Reshaping a nanobody against a glutaredoxin domain

Let's begin with the surface our binder covers. It lies on a eukaryotic glutaredoxin domain-containing protein, where the helix near the end of the chain meets the tip of an earlier one. Leucines and alanines offer nonpolar surface here, with charged side chains and exposed backbone around them.

Here is the target: MARATVLFSVLGTSAAFRGPALAHTRRAVVSASTTFSVEEAIKAKDVVVFSKSFCPFCAKTKSLFKSLEVDADIHELDQRDDGPDIQAELKELTGQSTVPNVFIKGQHLGGNDDTQKAHSSGKLAEMLA

And here is the starting nanobody: DVQLVESGGGLVQPGGSLRLSCAASESLARIPVMAWYRQGPGEQRELVAVIIGDILISYADSVKGRFTISRDNAKNMVYLLMSNLRPEDTAVYYCNRNRRGPWGQGTQVTVSS

This is the structural model for those sequences.
Amino acid sequence: MARATVLFSVLGTSAAFRGPALAHTRRAVVSASTTFSVEEAIKAKDVVVFSKSFCPFCAKTKSLFKSLEVDADIHELDQRDDGPDIQAELKELTGQSTVPNVFIKGQHLGGNDDTQKAHSSGKLAEMLA
Amino acid sequence: DVQLVESGGGLVQPGGSLRLSCAASESLARIPVMAWYRQGPGEQRELVAVIIGDILISYADSVKGRFTISRDNAKNMVYLLMSNLRPEDTAVYYCNRNRRGPWGQGTQVTVSS
């Protein structure tokens, strides 16, 4: 009279349907391909400014590029969840932890003082050439 | 895809003047940064002058006060007026918006007595 136990094997297999879904979620570790890269960003555009929207020196820098009619790729770090991570990466790459942090054709220019000095000396135009 | 054609080069005596022209295949109104470069025999290409819109102009120290860059967006032209030419100004002159290229044929300027 041991024939009633054969029916239990079918219910065990229904729990297996959860396993494949969890394996698929680990493929979502494609975050390396979707994460922001400072090095890629500074190479992609001629003028790249890492900024904070409330910063007066950032406003001066943005105003300069607007007055030259040169498109600037502005990254407002206070408006991004990854802003602190980007700022830390900028410090590692350039030694500068402050905003604005300005790049021209992939080269680190510096902050607002550096940008204004480069403009008045003609170096900014030279870097943009 | 912008094609740039340089012209106006030639043989000129020291102290002479020459105007180079750069004709663009597309509207220069959409190309704010334009520049002239030159390459002498066996030398690297160097920046001579840059113009951003009609607002900001910068020159290499070696040509400052002698050369004038200008642009005419209506004619799709960039110019380099060269005055008081010297033998060291002998080079092939190029206009471009991007120092990495692509480069046109250029125009030869030869300053010799």

Every structure and binding effect you'll meet is computed, and none is measured. Residues are numbered sequentially along each chain, without an antibody numbering scheme.

At the outset, the binder's CDR2 loop supplies most of the interface. Its V50, I52, I55 and L56 lie across the target's L68, E69, H119, A125, L128 and A129, while framework residue L47 rests on target E126 and A129. The binder's S58 and R99 hydrogen-bond to the target's backbone. Each new design is made from the best so far, which I'll call the incumbent, and is judged against it.

We start with S58->D in CDR2, where the serine hydrogen-bonds to the backbone of target G122. Here's the takeaway for S58->D: predicted binding deteriorates. No reliable bound arrangement emerges, so we can't inspect the aspartate's contacts. Its negative charge may be unwelcome so close to target E126. We keep the starting design.

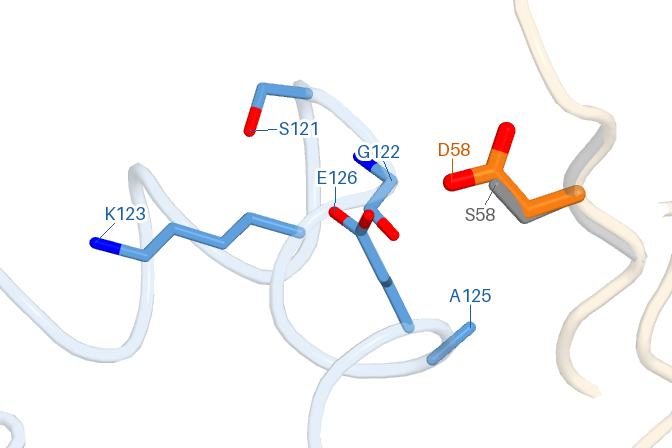
S58->D laid onto the earlier pose near target G122 and E126, with the old side chain gray, the new one orange and target residues blue. Only one of the repeated predictions is pictured each time, with dashes for its possible hydrogen bonds; the text counts only contacts that most of the models share.

Next comes V33->P/L56->Q. V33, in CDR1, grazes target L128 and A129, and L56 sits against target L68, H119 and A125. Provided this pair is present, the binder's hold is expected to loosen. Its placement becomes uncertain. Proline could distort CDR1, or glutamine could suit the largely nonpolar patch poorly, but we can't separate the two.

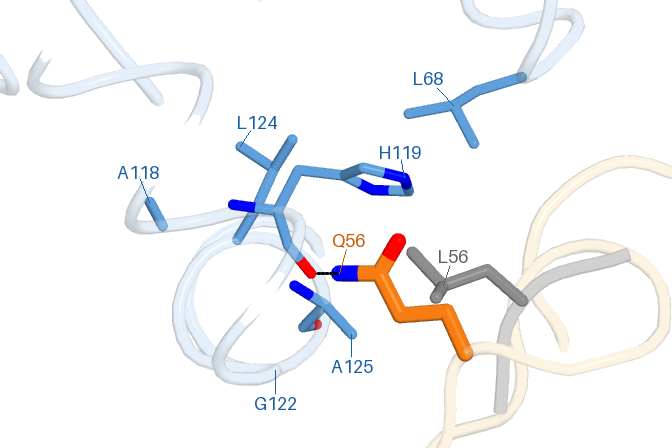
L56->Q beside target L68, H119 and A125.

Now take I52->T/L56->N. I52 leans on target A125 and L128, and L56 again on L68, H119 and A125. I52->T/L56->N: a worse binder, by prediction. Once more there is no dependable complex to examine. Making both side chains polar at once plausibly removes too much hydrophobic contact, and the incumbent stays.

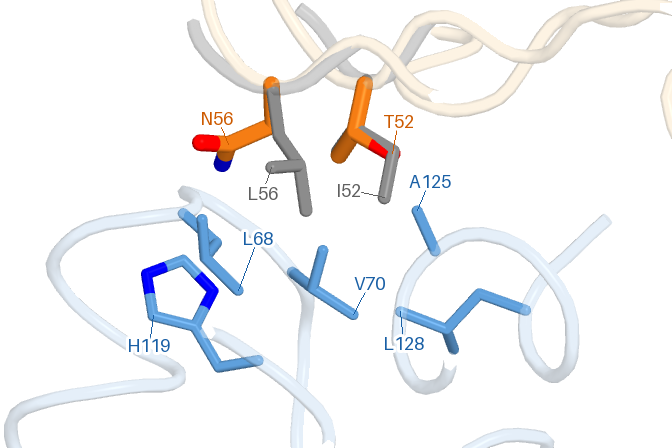
I52->T/L56->N laid onto the earlier pose, with target L68, H119, A125 and L128.

With P32->V/R97->Q we move to lighter contacts. P32 in CDR1 brushes target E69, and R97 in CDR3 just reaches target K105. Swap these in and the nanobody ends up a weaker binder in the prediction, with no settled position on the target. Such faint contacts don't explain the loss, though either residue might help shape its loop. Neither mutation is kept.

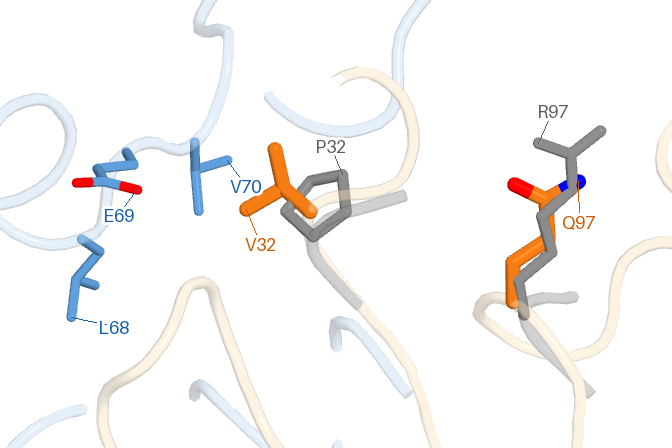
P32->V/R97->Q with target L68, E69 and V70.

Consider V33->L/S58->G, which enlarges the valine skimming target L128 and A129 and trims the serine bonded to the backbone of target G122. Predicted affinity after these mutations: reduced. The geometry is too uncertain to read. Both replacements of S58 have now appeared in losing designs, which suggests its hydroxyl is useful, although the leucine could be responsible here. The starting design remains the incumbent.

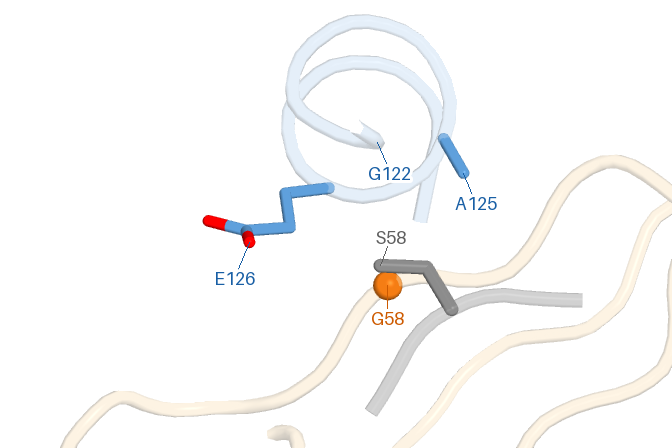
S58->G near target G122, A125 and E126.

What about I52->V alone? This takes a single carbon from the side chain that meets target A125 and L128. The takeaway for I52->V: modelled binding improves. The valine keeps A125 and gives up L128, while the binder's P32 gains contact with target V70. Perhaps the smaller side chain lets CDR1 settle closer. This is our new incumbent.

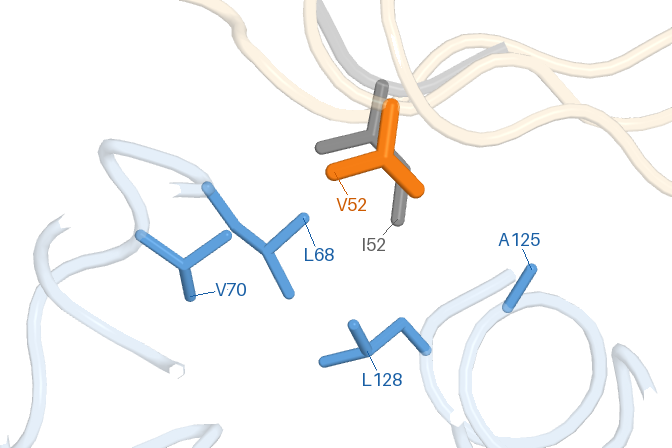
I52->V among target L68, V70, A125 and L128.

On that background we try L56->W/R100->Q. L56 still covers target L68, H119 and A125, while R100 in CDR3 has no consistent partner. With these mutations present, the computed hold loosens. Tryptophan keeps the leucine's contacts and adds target L124 and L128, and Q100 finds no steady contact. But the binder's P32, V52 and S58 lose their packing against target V70, A125 and G122, respectively. The big ring may prop its neighbors off the surface, and we leave the pair behind.

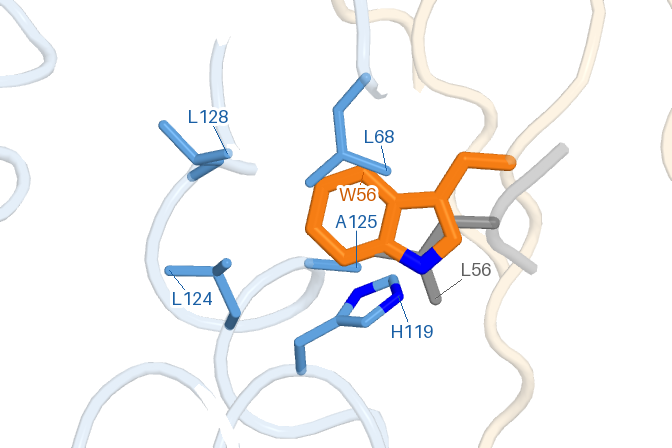
L56->W with target L68, H119, L124, A125 and L128.

Now look at I55->V/N98->G. In the incumbent, I55 only grazes target S67, and N98 in CDR3 only grazes target K105. I55->V/N98->G: a better predicted binder. V55 has no steady contact, but the backbone of G98 hydrogen-bonds to K105. The binder's R100 also forms a salt bridge with target D46, while its R99 releases the backbone of target E126. Glycine's flexibility may let CDR3 rearrange, though neither mutation is tested alone. Both go forward.

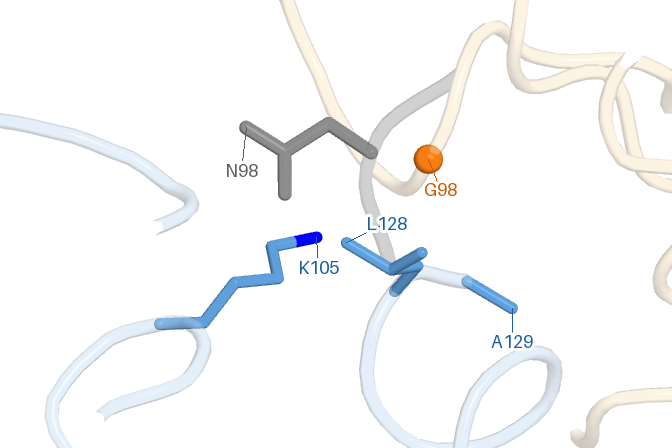
N98->G near target K105, L128 and A129.

That brings us to V50->G/R100->S. V50 rests on target A125 and A129, and R100 pairs with target D46. Make this swap and the nanobody is predicted to end up far weaker. It can't be placed with any confidence. Glycine leaves nothing to cover the alanines and serine has no charge to offer the aspartate, so either loss could matter. The incumbent stands.

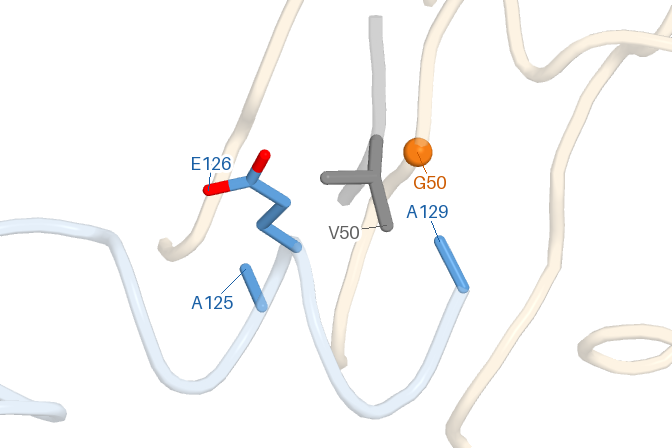
V50->G facing target A125, E126 and A129.

Then we have G53->S/R100->K. G53 in CDR2 makes glancing contact with target L68, and R100 has its salt bridge to target D46. Computed affinity after this pair: greatly improved. S53 hydrogen-bonds to the backbone of L68, and lysine preserves the salt bridge. Backbone groups at the end of a helix often lack partners, so serine may be meeting that need, but lysine's different shape could contribute too. This design becomes the incumbent.

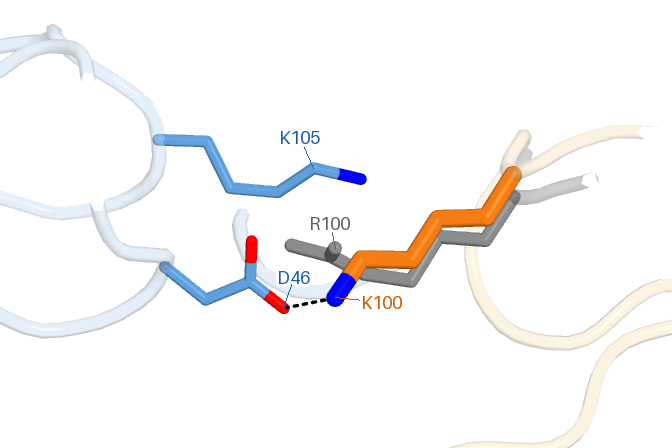
R100->K with target D46 and K105.

Turn to P32->I/V52->Y. By now P32 lies against target E69 and V70, and V52 against target A125. Here the takeaway is that predicted binding deteriorates sharply. We get no trustworthy view of the new contacts. Tyrosine may be too large for a spot where valine outperforms isoleucine, and losing proline may unsettle CDR1. We keep neither.

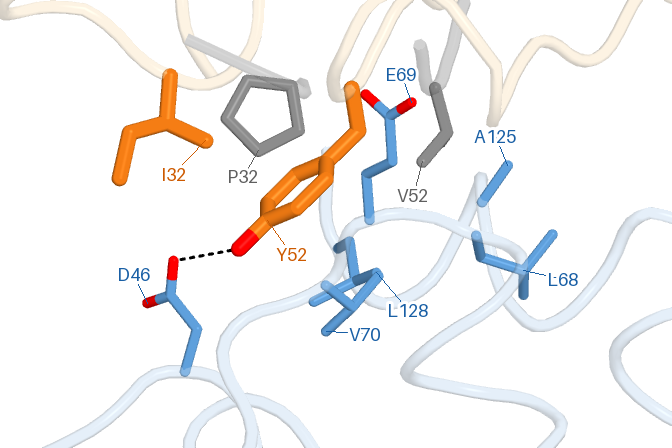
P32->I/V52->Y with target E69, V70, A125 and L128.

Next is a single mutation, L56->F, at the leucine touching target L68, H119 and A125. Provided phenylalanine is there, we expect the binder's hold to loosen. The ring retains those contacts and adds target G122 and L124, so the contacts alone don't explain the result. As with tryptophan, touching more of the target brings no predicted gain, possibly because the bulk is awkward to accommodate. The incumbent is unchanged.

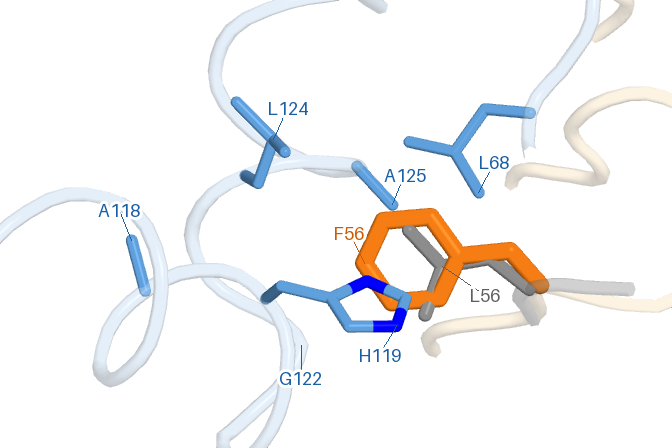
L56->F beside target L68, H119, G122, L124 and A125.

L56->S/R99->S changes that same leucine, along with an arginine that now only brushes target K105 and A129. L56->S/R99->S: essentially no change in predicted binding. S56 just skims the leucine's former partners, S99 stays as lightly engaged as the arginine, and the binder's V52 picks up target L68. That new packing may offset what is lost. The tie leaves the incumbent in place.

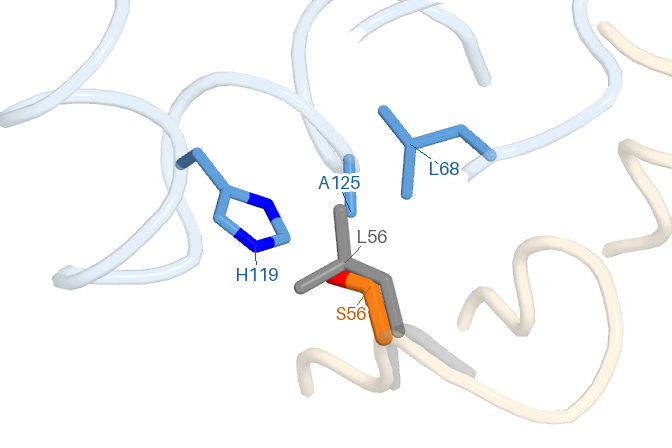
L56->S near target L68, H119 and A125.

Now consider S53->N/G98->N. S53 bonds to the backbone of target L68, and G98 uses its own backbone to bond to target K105. Swap in the asparagines and the modelled nanobody binds much like the incumbent. N53 bonds to the backbone of target L68 and E69, and R99 regains the backbone of target E126. However, N98 scarcely reaches K105, P32 and V52 lose target V70 and A125, and S58 loses a hydrogen bond it had formed with target E126. Gains and losses appear to cancel, and the pair is not adopted.

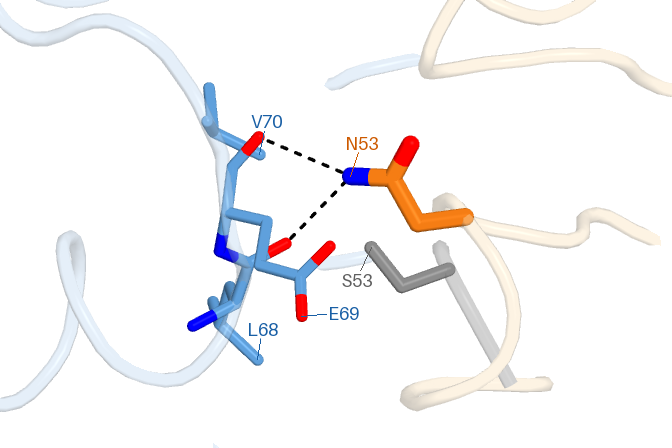
S53->N alongside target L68, E69 and V70.

Take A29->S/L56->S. A29 in CDR1 has no steady contact, while L56 lies on target L68, H119 and A125. Predicted affinity after these mutations: improved. S29 has no steady contact either, S56 touches its patch only lightly, and V52 again gains target L68. The contacts don't explain why this pair wins where L56->S/R99->S ties. S29 might act indirectly, or keeping R99 might help. Both mutations join the incumbent.

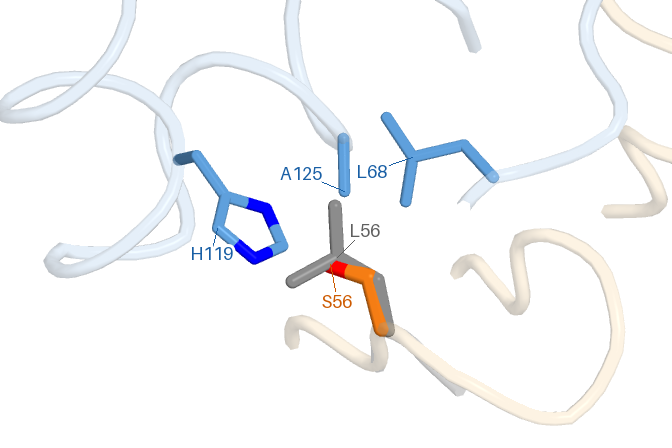
L56->S with target L68, H119 and A125.

From there we try V50->I/V52->I. V50 sits on target A125 and A129, and V52 on target L68 and A125. The takeaway for this pair: computed binding deteriorates severely, and no convincing complex emerges. Both side chains face A125, so enlarging them together may crowd that helix. This fits the earlier preference for valine at binder position 52, though V50->I is never tested alone. The incumbent stays.

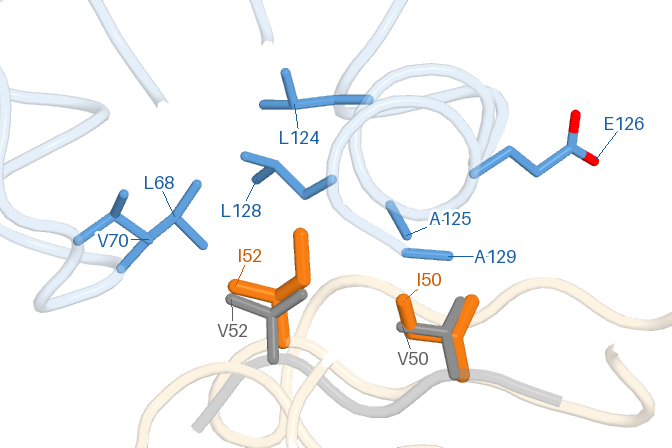
V50->I/V52->I against target L68, A125, L128 and A129.

So our best design carries A29->S/I52->V/G53->S/I55->V/L56->S/N98->G/R100->K. It is predicted to bind far better than the start, and its interface is modelled with confidence.

Here is its sequence: DVQLVESGGGLVQPGGSLRLSCAASESLSRIPVMAWYRQGPGEQRELVAVIVSDVSISYADSVKGRFTISRDNAKNMVYLLMSNLRPEDTAVYYCNRGRKGPWGQGTQVTVSS

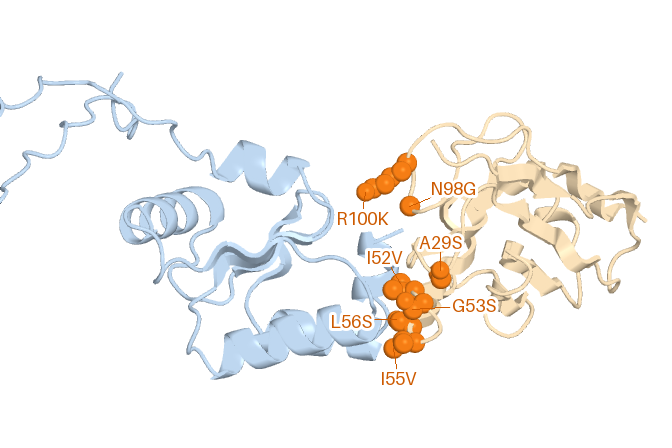
The whole final complex, with the target pale blue, the binder pale orange and side chains that differ from the start as orange spheres.

What does this target want from a binder? The predictions favor a center of modestly sized hydrophobic side chains. The binder's V50 and V52 together cover target A125, A129 and L68. Around them, L47 rests on target E126 and A129, V55 on L68, V33 on L128, and P32 on E69 and V70.

At the edges, they favor well-placed polar groups. Binder S53 reaches the backbone of target L68, and S58 sits against target G122 while bonding to E126. In CDR3, glycine at 98 offers its backbone to target K105, and a positive side chain at 100, lysine in the best design, meets target D46. Several of these features arrive in paired mutations, so their individual worth remains uncertain.

Finally, the predictions argue against aspartate at binder position 58, against aromatic rings at 56, and, more tentatively, against moving away from valine at 50 or 52. Position 56 accepts a small serine in the later designs, although earlier pairs containing glutamine or asparagine there fare worse. On this surface, they favor compact side chains that leave their neighbors room to reach the target.